# Designing a minibinder against an HMG box domain

The target was an HMG box domain-containing protein from Allomyces macrogynus; HMG boxes are small helical domains that typically bind DNA. The site combined a loop rich in basic residues with a helical surface bearing exposed aromatic side chains and further positive charges.

Target sequence: MPKAKSETATKRVRKEKAEKKPRAKKDPNKPKRPMTAFFIFSGEFRDQVKAQNPGATVGTVAKILGERWRNMGEAEKAPYALKVEQDKKRYETELAIYEANKSADAAQAEDAEEEDE

Starting minibinder, 70 residues: SNLNRRERRRVRRIIRILKHERDDAHDLDYEVDNNPEGLSPEEAEDLIMFLTGIYWALADAIDFLRRQLQ

The predicted pose of the binder on its target:
Amino acid sequence: MPKAKSETATKRVRKEKAEKKPRAKKDPNKPKRPMTAFFIFSGEFRDQVKAQNPGATVGTVAKILGERWRNMGEAEKAPYALKVEQDKKRYETELAIYEANKSADAAQAEDAEEEDE
Amino acid sequence: SNLNRRERRRVRRIIRILKHERDDAHDLDYEVDNNPEGLSPEEAEDLIMFLTGIYWALADAIDFLRRQLQ
């Protein structure tokens, strides 16, 4: 019955995770998701905003960046949209490689099991 | 001399925790931008700006703590 096997597998997985990872752990080989346009903008200009506003809290810097972004027109935002598209292509390429390696690793493990005694 | 060995280990552990949270904020930021389920466009934009702010705040805290180890 699927329930009994699923419950047994769940217990083992949960025990192993409790020993190694108190929190759910992402696969470290999985590529990072693409950055958003505002994310890229913020990274580019946050140091300038901090220098222009000495002593500003992190929240104040984020507010200034958010307000600047909201006041930008489409032409001013377009370079960041292009950077997002480039990063999406990077992500897609890395994801395809990751999926291929994952499949190859699964096939190799199966071959090793069949050969080994 | 500013930190003993026990304090340095604790700071390094805190850095690891903060890096995990920073990366989670990035993942959520991306997910909201691409899949704003149940959020109005205004709500999604506000959340993205909030998550981006959290990301960079954690980056700053990590940098601050790294300087304490130098």
């Amino acid at each position: 019955m699927p329930k009994a096997k699923s419950e047994t597998a769940t217990k083992r997985v949960r025990k192993e995770k409790a020993e190694k990872k108190p929190r759910a752990k992402k696969d470290p080989n999985k590529p990072k998701r693409p950055m958003t346009a505002f994310f890229i903008f913020s990274g580019e200009f946050r140091d300038q905003v901090k220098a222009q506003n000495p002593g500003a809290t992190v929240g104040t810097v984020a507010k200034i960046l958010g307000e600047r972004w909201r006041n930008m027109g489409e032409a001013e935002k377009a370079p960041y949209a292009l950077k997002v598209e480039q990063d999406k292509k990077r992500y897609e390429t890395e994801l395809a490689i990751y999926e291929a390696n994952k499949s190859a690793d699964a096939a190799q493990a199966e071959d090793a099991e069949e050969e080994d005694e | 001399s500013n930190l003993n060995r026990r304090e340095r280990r604790r700071v390094r552990r805190i850095i690891r925790i903060l890096k995990h949270e920073r990366d989670d904020a990035h993942d959520l930021d991306y997910e909201v931008d691409n899949n704003p389920e149940g959020l109005s466009p205004e709500e999604a934009e506000d959340l993205i700006m909030f998550l981006t702010g959290i990301y960079w705040a954690l980056a700053d805290a990590i940098d601050f703590l790294r300087r304490q180890l130098q």

The binder's helix 1 initially lay along the target loop that includes K26 and R33, while helix 2 crossed target F38 and F39, between R46 and R70. All structures and binding outcomes here came from computational prediction, not from measurement. Each variant carried substitutions in the parent sequence, meaning the best binder up to that point.

## 1. D46N

D46N was predicted to leave binding unchanged. In helix 2, D46 had formed a salt bridge with target R70, and the similarly sized, uncharged asparagine hydrogen-bonded to the same arginine. A polar partner apparently sufficed here, perhaps because binder E45 offered another negative charge nearby. The parent sequence was kept.

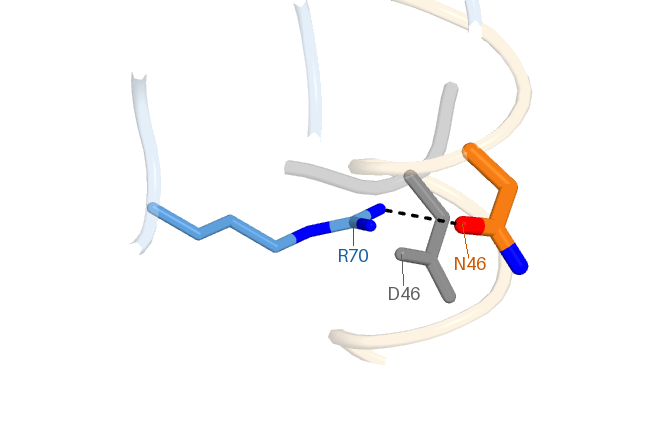
D46N is shown with target R70, with the old side chain in gray, the new one in orange and target residues in blue. Only one of the repeated predictions is pictured each time, with dashes for its possible hydrogen bonds; only those that persist from model to model count as bonds in the text.

## 2. H20R/Y30H/I48M

With the parent sequence as the baseline, H20R/Y30H/I48M kept predicted affinity about level. In helix 1, H30 preserved the tyrosine's packing on target R33 and P34 and added a hydrogen bond to the P34 backbone. R20 only grazed target R23, and neither residue at position 48 had a steady partner. The pose shifted, bringing binder F50 onto target G59 but separating binder D33 from target T36. Gains and losses may have cancelled, and nothing was carried forward.

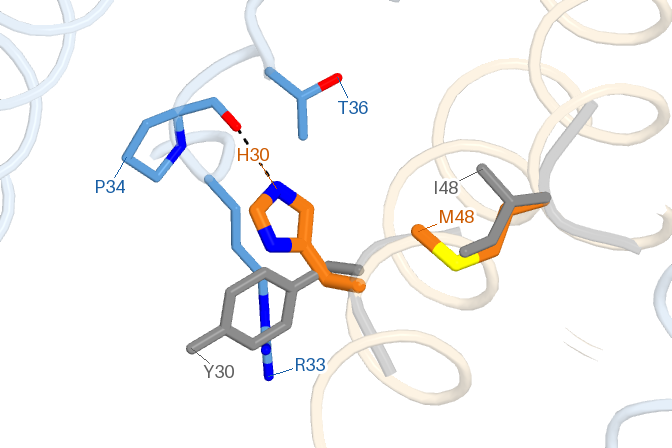
Y30H and I48M are shown with target R33, P34 and T36, the old binder laid onto the new pose.

## 3. E21D/M49I

Introduced into this binder, E21D/M49I was a predicted improvement for binding. E21 had lacked a steady partner, whereas the shorter aspartate formed a salt bridge with target R23. In helix 2, I49 retained the methionine's packing on target F38 and G66, though not on R70. Binder H20 also settled against target K26, and binder H26 against target R33 and M35. Either substitution could have been responsible, and both entered the parent sequence.

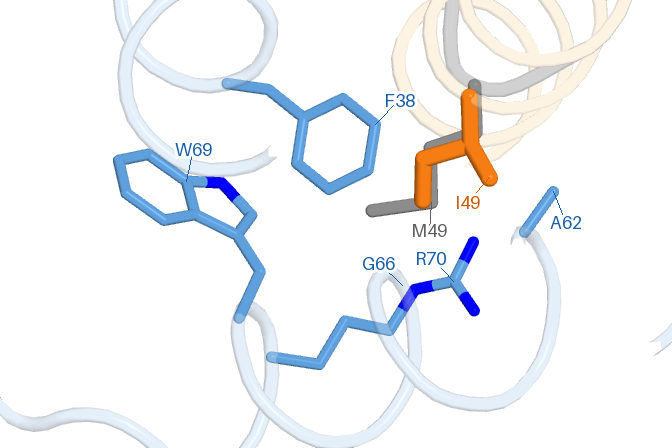
M49I is shown with target F38, A62, G66, W69 and R70.

## 4. D29M/Y30E/I49E

D29M/Y30E/I49E appeared to leave predicted affinity far lower. M29 exchanged a hydrogen bond to target T36 for packing on F39. E30 still touched target R33 but lost the ring's contact with P34, and the bridge from binder D21 to target R23 disappeared. E49 gained a salt bridge with target R70, yet placed a charge against F38 and G66. Burying a carboxylate is costly, which may explain part of the decline. The variant was discarded.

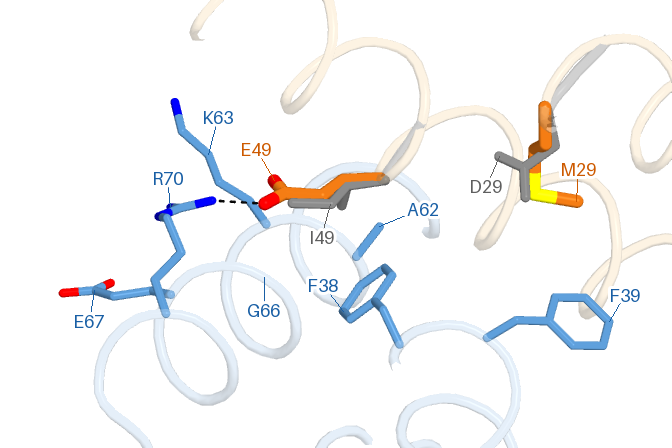
I49E and D29M are shown with target F38, F39, G66 and R70, the old binder laid onto the new pose.

## 5. D21E/I49Q/G53Q

The D21E/I49Q/G53Q variant was modelled as a far worse binder than the parent sequence. Restoring glutamate at position 21 removed the salt bridge with target R23. Q49 stayed on target F38 and hydrogen-bonded to R70, but left G66. In helix 2, G53 had only brushed target V58 and A62; glutamine packed on A62, possibly crowding a close approach. Binder W56 also lost its hydrogen bond to target S42. None of these substitutions was retained.

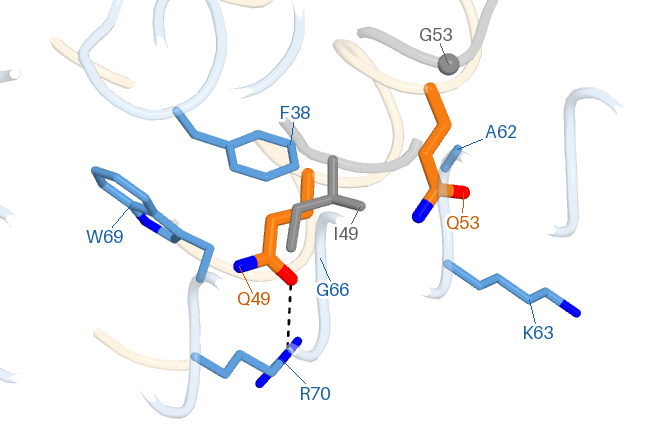
I49Q and G53Q are shown with target F38, A62, G66 and R70.

## 6. I49Q

I49Q alone was expected to weaken binding. Glutamine packed on target F38 and G66 as isoleucine had, but its polar amide probably suited that nonpolar surface less well. Elsewhere, the contacts from binder H26, D29 and D46 to target M35, T36 and R70, respectively, were lost. The decline was smaller than in variant 5, suggesting that D21E, G53Q or both had added harm there. Isoleucine stayed.

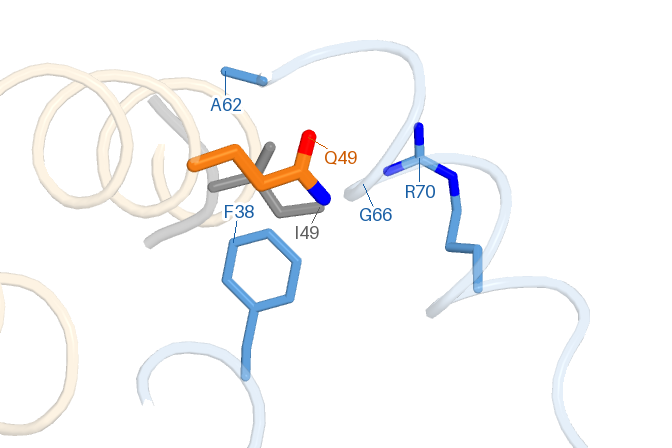
I49Q is shown with target F38, A62, G66 and R70.

## 7. I49M/W56F

Relative to the parent sequence, I49M/W56F held computed affinity near baseline. The longer methionine reached target W69 and R70 as well as F38 and G66, while binder I48 slipped off F38. In helix 2, F56 covered the same target patch as tryptophan, comprising F39, S42, G43 and R46, but could not hydrogen-bond to S42. Both positions seemed to tolerate another hydrophobic side chain, although opposing effects could have been hidden. The parent sequence stood.

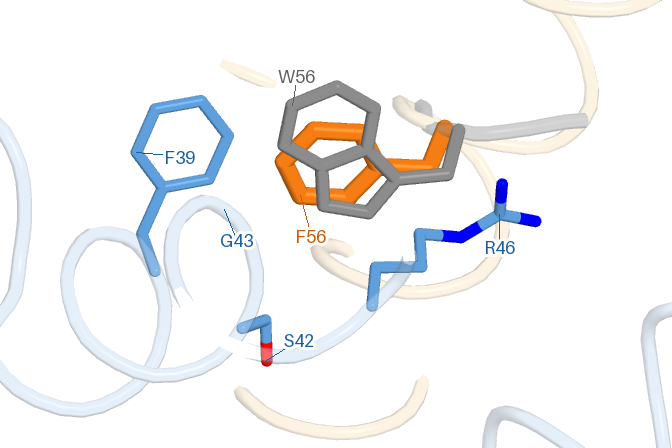
W56F is shown with target F39, S42, G43 and R46.

## 8. R22P/D23S/Y55W

R22P/D23S/Y55W was a large setback for predicted binding. Previously, binder R22 had sat near the like-charged target K32, D23 had skimmed target K26 and K32, and Y55 had rested on target F39. The variant could not be placed reliably on the target, so its contacts offered no explanation. Proline, lacking a backbone amide hydrogen, may have disrupted helix 1, but the lost charge or bulkier ring could also have mattered. All were dropped.

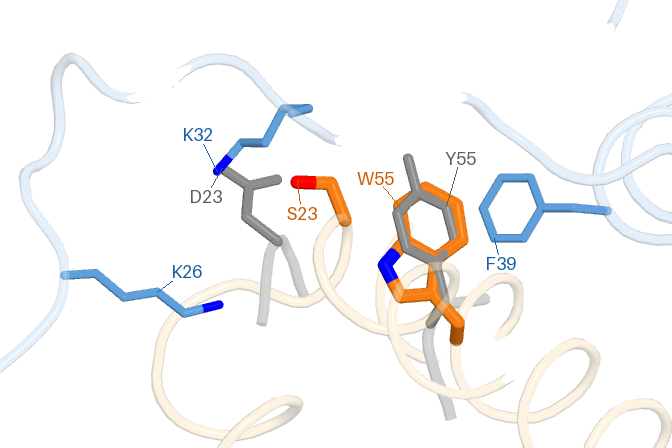
D23S and Y55W are shown with target K26, K32 and F39.

## 9. I48V

I48V seemed to leave predicted affinity where it was. In helix 2, isoleucine had packed on target F38, whereas valine, one carbon smaller, made only glancing contact with T36 and F38. Binder D29 also lost its hydrogen bond to target T36. Neither interaction appeared essential, and the parent sequence was unchanged.

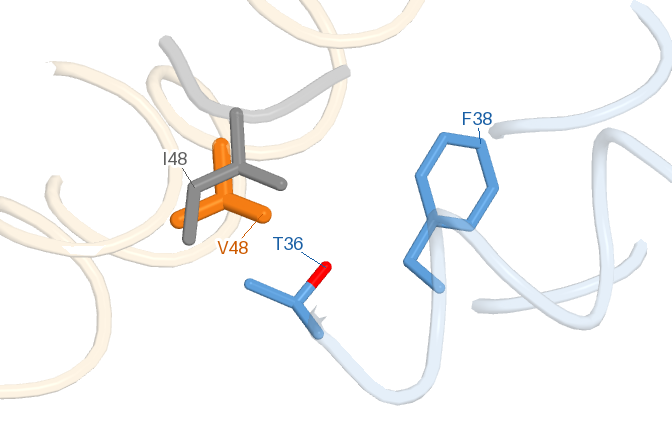
I48V is shown with target T36 and F38.

## 10. T52N/D60N

The T52N/D60N variant was computed to be a worse binder than the parent sequence. N52 kept threonine's packing on target F38 and F39 and added a hydrogen bond to S42. Farther along helix 2, N60 gave up the salt bridges with target R46 and K50 and merely brushed V58. Losing that charge was a plausible cause, though a more polar side chain against the phenylalanines might also have hurt. The pair was set aside.

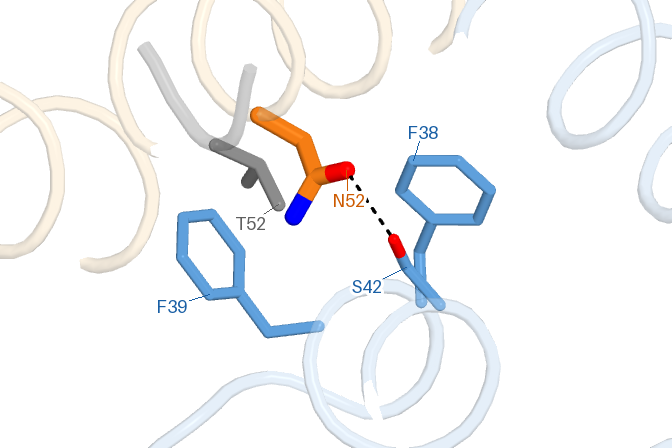
T52N is shown with target F38, F39 and S42.

## 11. H26F

H26F was predicted to strengthen binding. In helix 1, histidine had packed on target R33 and M35 and hydrogen-bonded to the R33 backbone. Phenylalanine gave up that bond but kept the packing and extended it to target F39. A larger, less polar ring probably fitted better against the methionine and the aromatic side chain. Binder I49 gained contact with target R70, while binder I48 and D60 lost their hold on target F38 and K50, respectively. H26F joined the parent sequence.

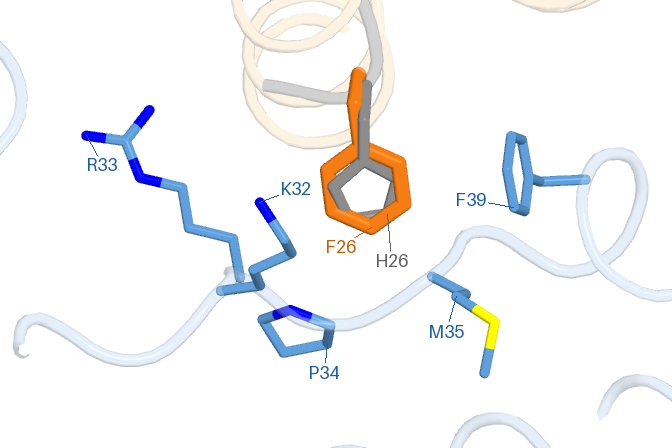
H26F is shown with target K32, R33, P34, M35 and F39.

## 12. Y30F/I48A

Against the new parent sequence, Y30F/I48A lowered predicted affinity. F30 packed on target R33 and P34 just as tyrosine had. I48 had only lightly touched target T36 and F38, and alanine still grazed F38. Binder E31 even gained a salt bridge with target R33. These contacts did not account for the decline, and neither substitution was kept.

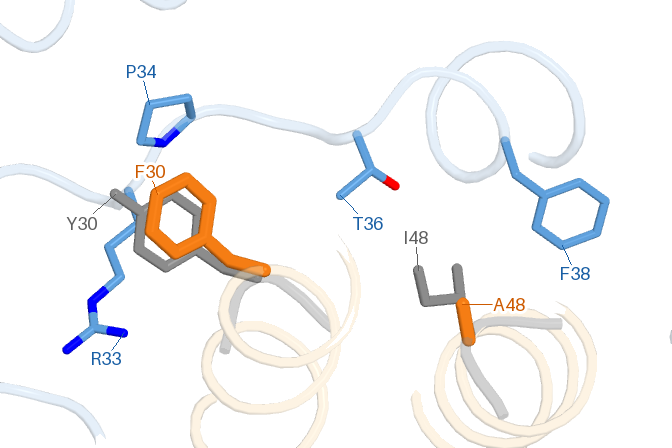
Y30F and I48A are shown with target R33, P34, T36 and F38.

## 13. D29A/I54V/W56F

In this background, D29A/I54V/W56F was a modelled improvement for binding. Alanine at position 29 reduced the packing on target T36 to a light touch, and position 54 had no steady target contact before or after. F56 again covered target F39, S42, G43 and R46 without tryptophan's hydrogen bond. Binder F26 gained target P34 and binder E31 paired with target R33, while binder D24 lost its bridge to target K26.

Removing a carboxylate near the ring at position 26 may have helped, but no variant isolated any of these substitutions. All were carried forward.

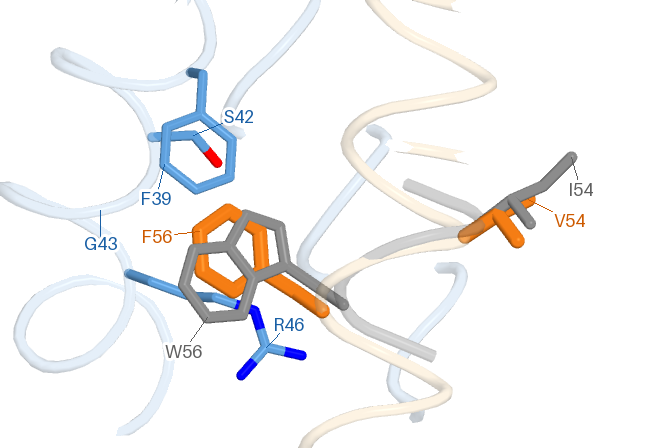
W56F and I54V are shown with target F39, S42, G43 and R46.

## 14. E42D

E42D appeared to leave computed affinity at its previous level. Both residues at this helix 2 position hydrogen-bonded to target R70 through their own backbone, so side-chain length presumably mattered little. Binder D24 regained its salt bridge with target K26 without evident benefit. The parent sequence was retained.

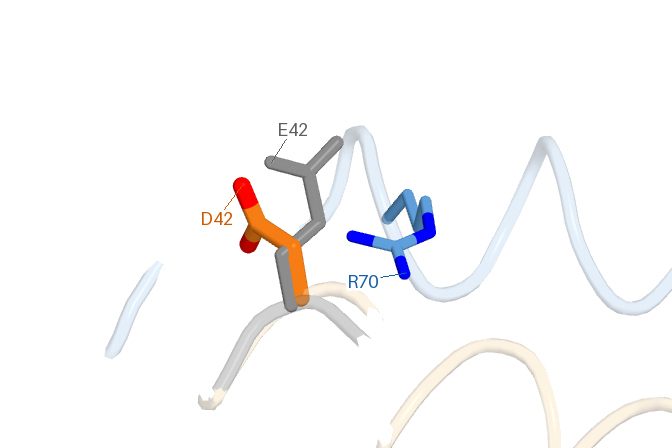
E42D is shown with target R70.

## 15. E31D

The E31D variant was predicted to bind about as well as the parent sequence. The shorter acid in helix 1 preserved the salt bridge with target R33, whose flexible side chain could probably accommodate either length. Binder D24 again paired with target K26. The substitution was not adopted.

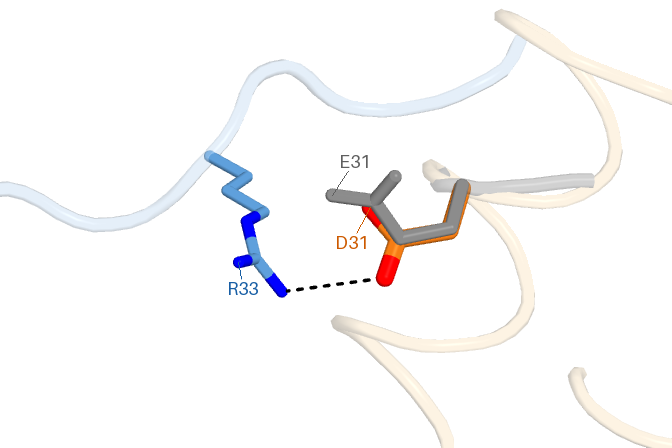
E31D is shown with target R33.

## 16. D24G/F26Y/E42I

D24G/F26Y/E42I was expected to leave binding about the same. Neither aspartate nor glycine at position 24 had a steady partner, and I42 lost the backbone hydrogen bond to target R70. Y26 remained on target R33, M35 and F39, exchanged P34 for K32, and hydrogen-bonded to the backbone of R33 and M35. Tyrosine apparently preserved the role of the large ring, though gains and losses may have balanced. The parent sequence stayed in place.

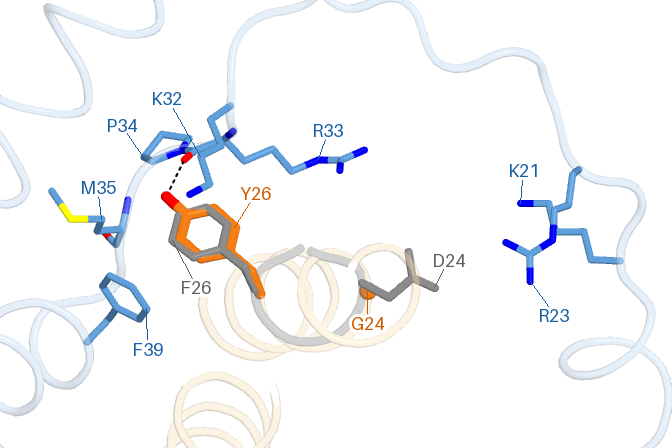
F26Y and D24G are shown with target K32, R33, P34, M35 and F39.

## What this target wants from a binder

The best design was variant 13, carrying E21D/H26F/D29A/M49I/I54V/W56F relative to the start. It was predicted to bind far better than the starting design, with a confidently modelled interface.

Final sequence: SNLNRRERRRVRRIIRILKHDRDDAFDLAYEVDNNPEGLSPEEAEDLIIFLTGVYFALADAIDFLRRQLQ

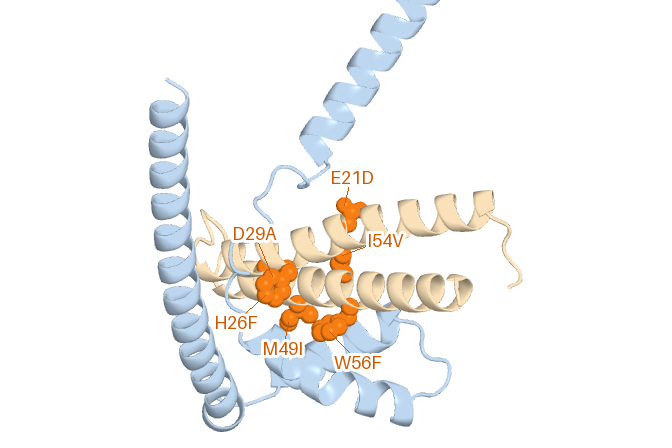
The final complex is shown with the target in pale blue, the binder in pale orange and side chains that differ from the start as orange spheres.

On helix 1, the predictions favored a large aromatic ring at position 26, against target R33, P34, M35 and F39; H26F was the only gain traced to a single substitution. Y30 supplied another ring against target R33 and P34. On helix 2, they favored a hydrophobic residue at position 49, over target F38 and G66, and an aromatic one at position 56, over target F39 through R46. Binder T52 and Y55 completed the packing around the target's phenylalanines.

Acidic residues surrounded this core: binder D27 and E31 faced target R33, E45 and D46 faced target R70, and D60 faced target R46 and K50. Position 46 tolerated a neutral amide, whereas the variant that neutralized position 60 fared worse.

The predictions argued against glutamine at position 49. More tentatively, because these came in combinations, they disfavored a charge there, acid in place of the ring at position 30, bulk at position 53 and proline within helix 1. Added hydrogen bonds or salt bridges did not reliably improve predicted binding, so the nonpolar fit around target M35, F38 and F39 deserved attention first.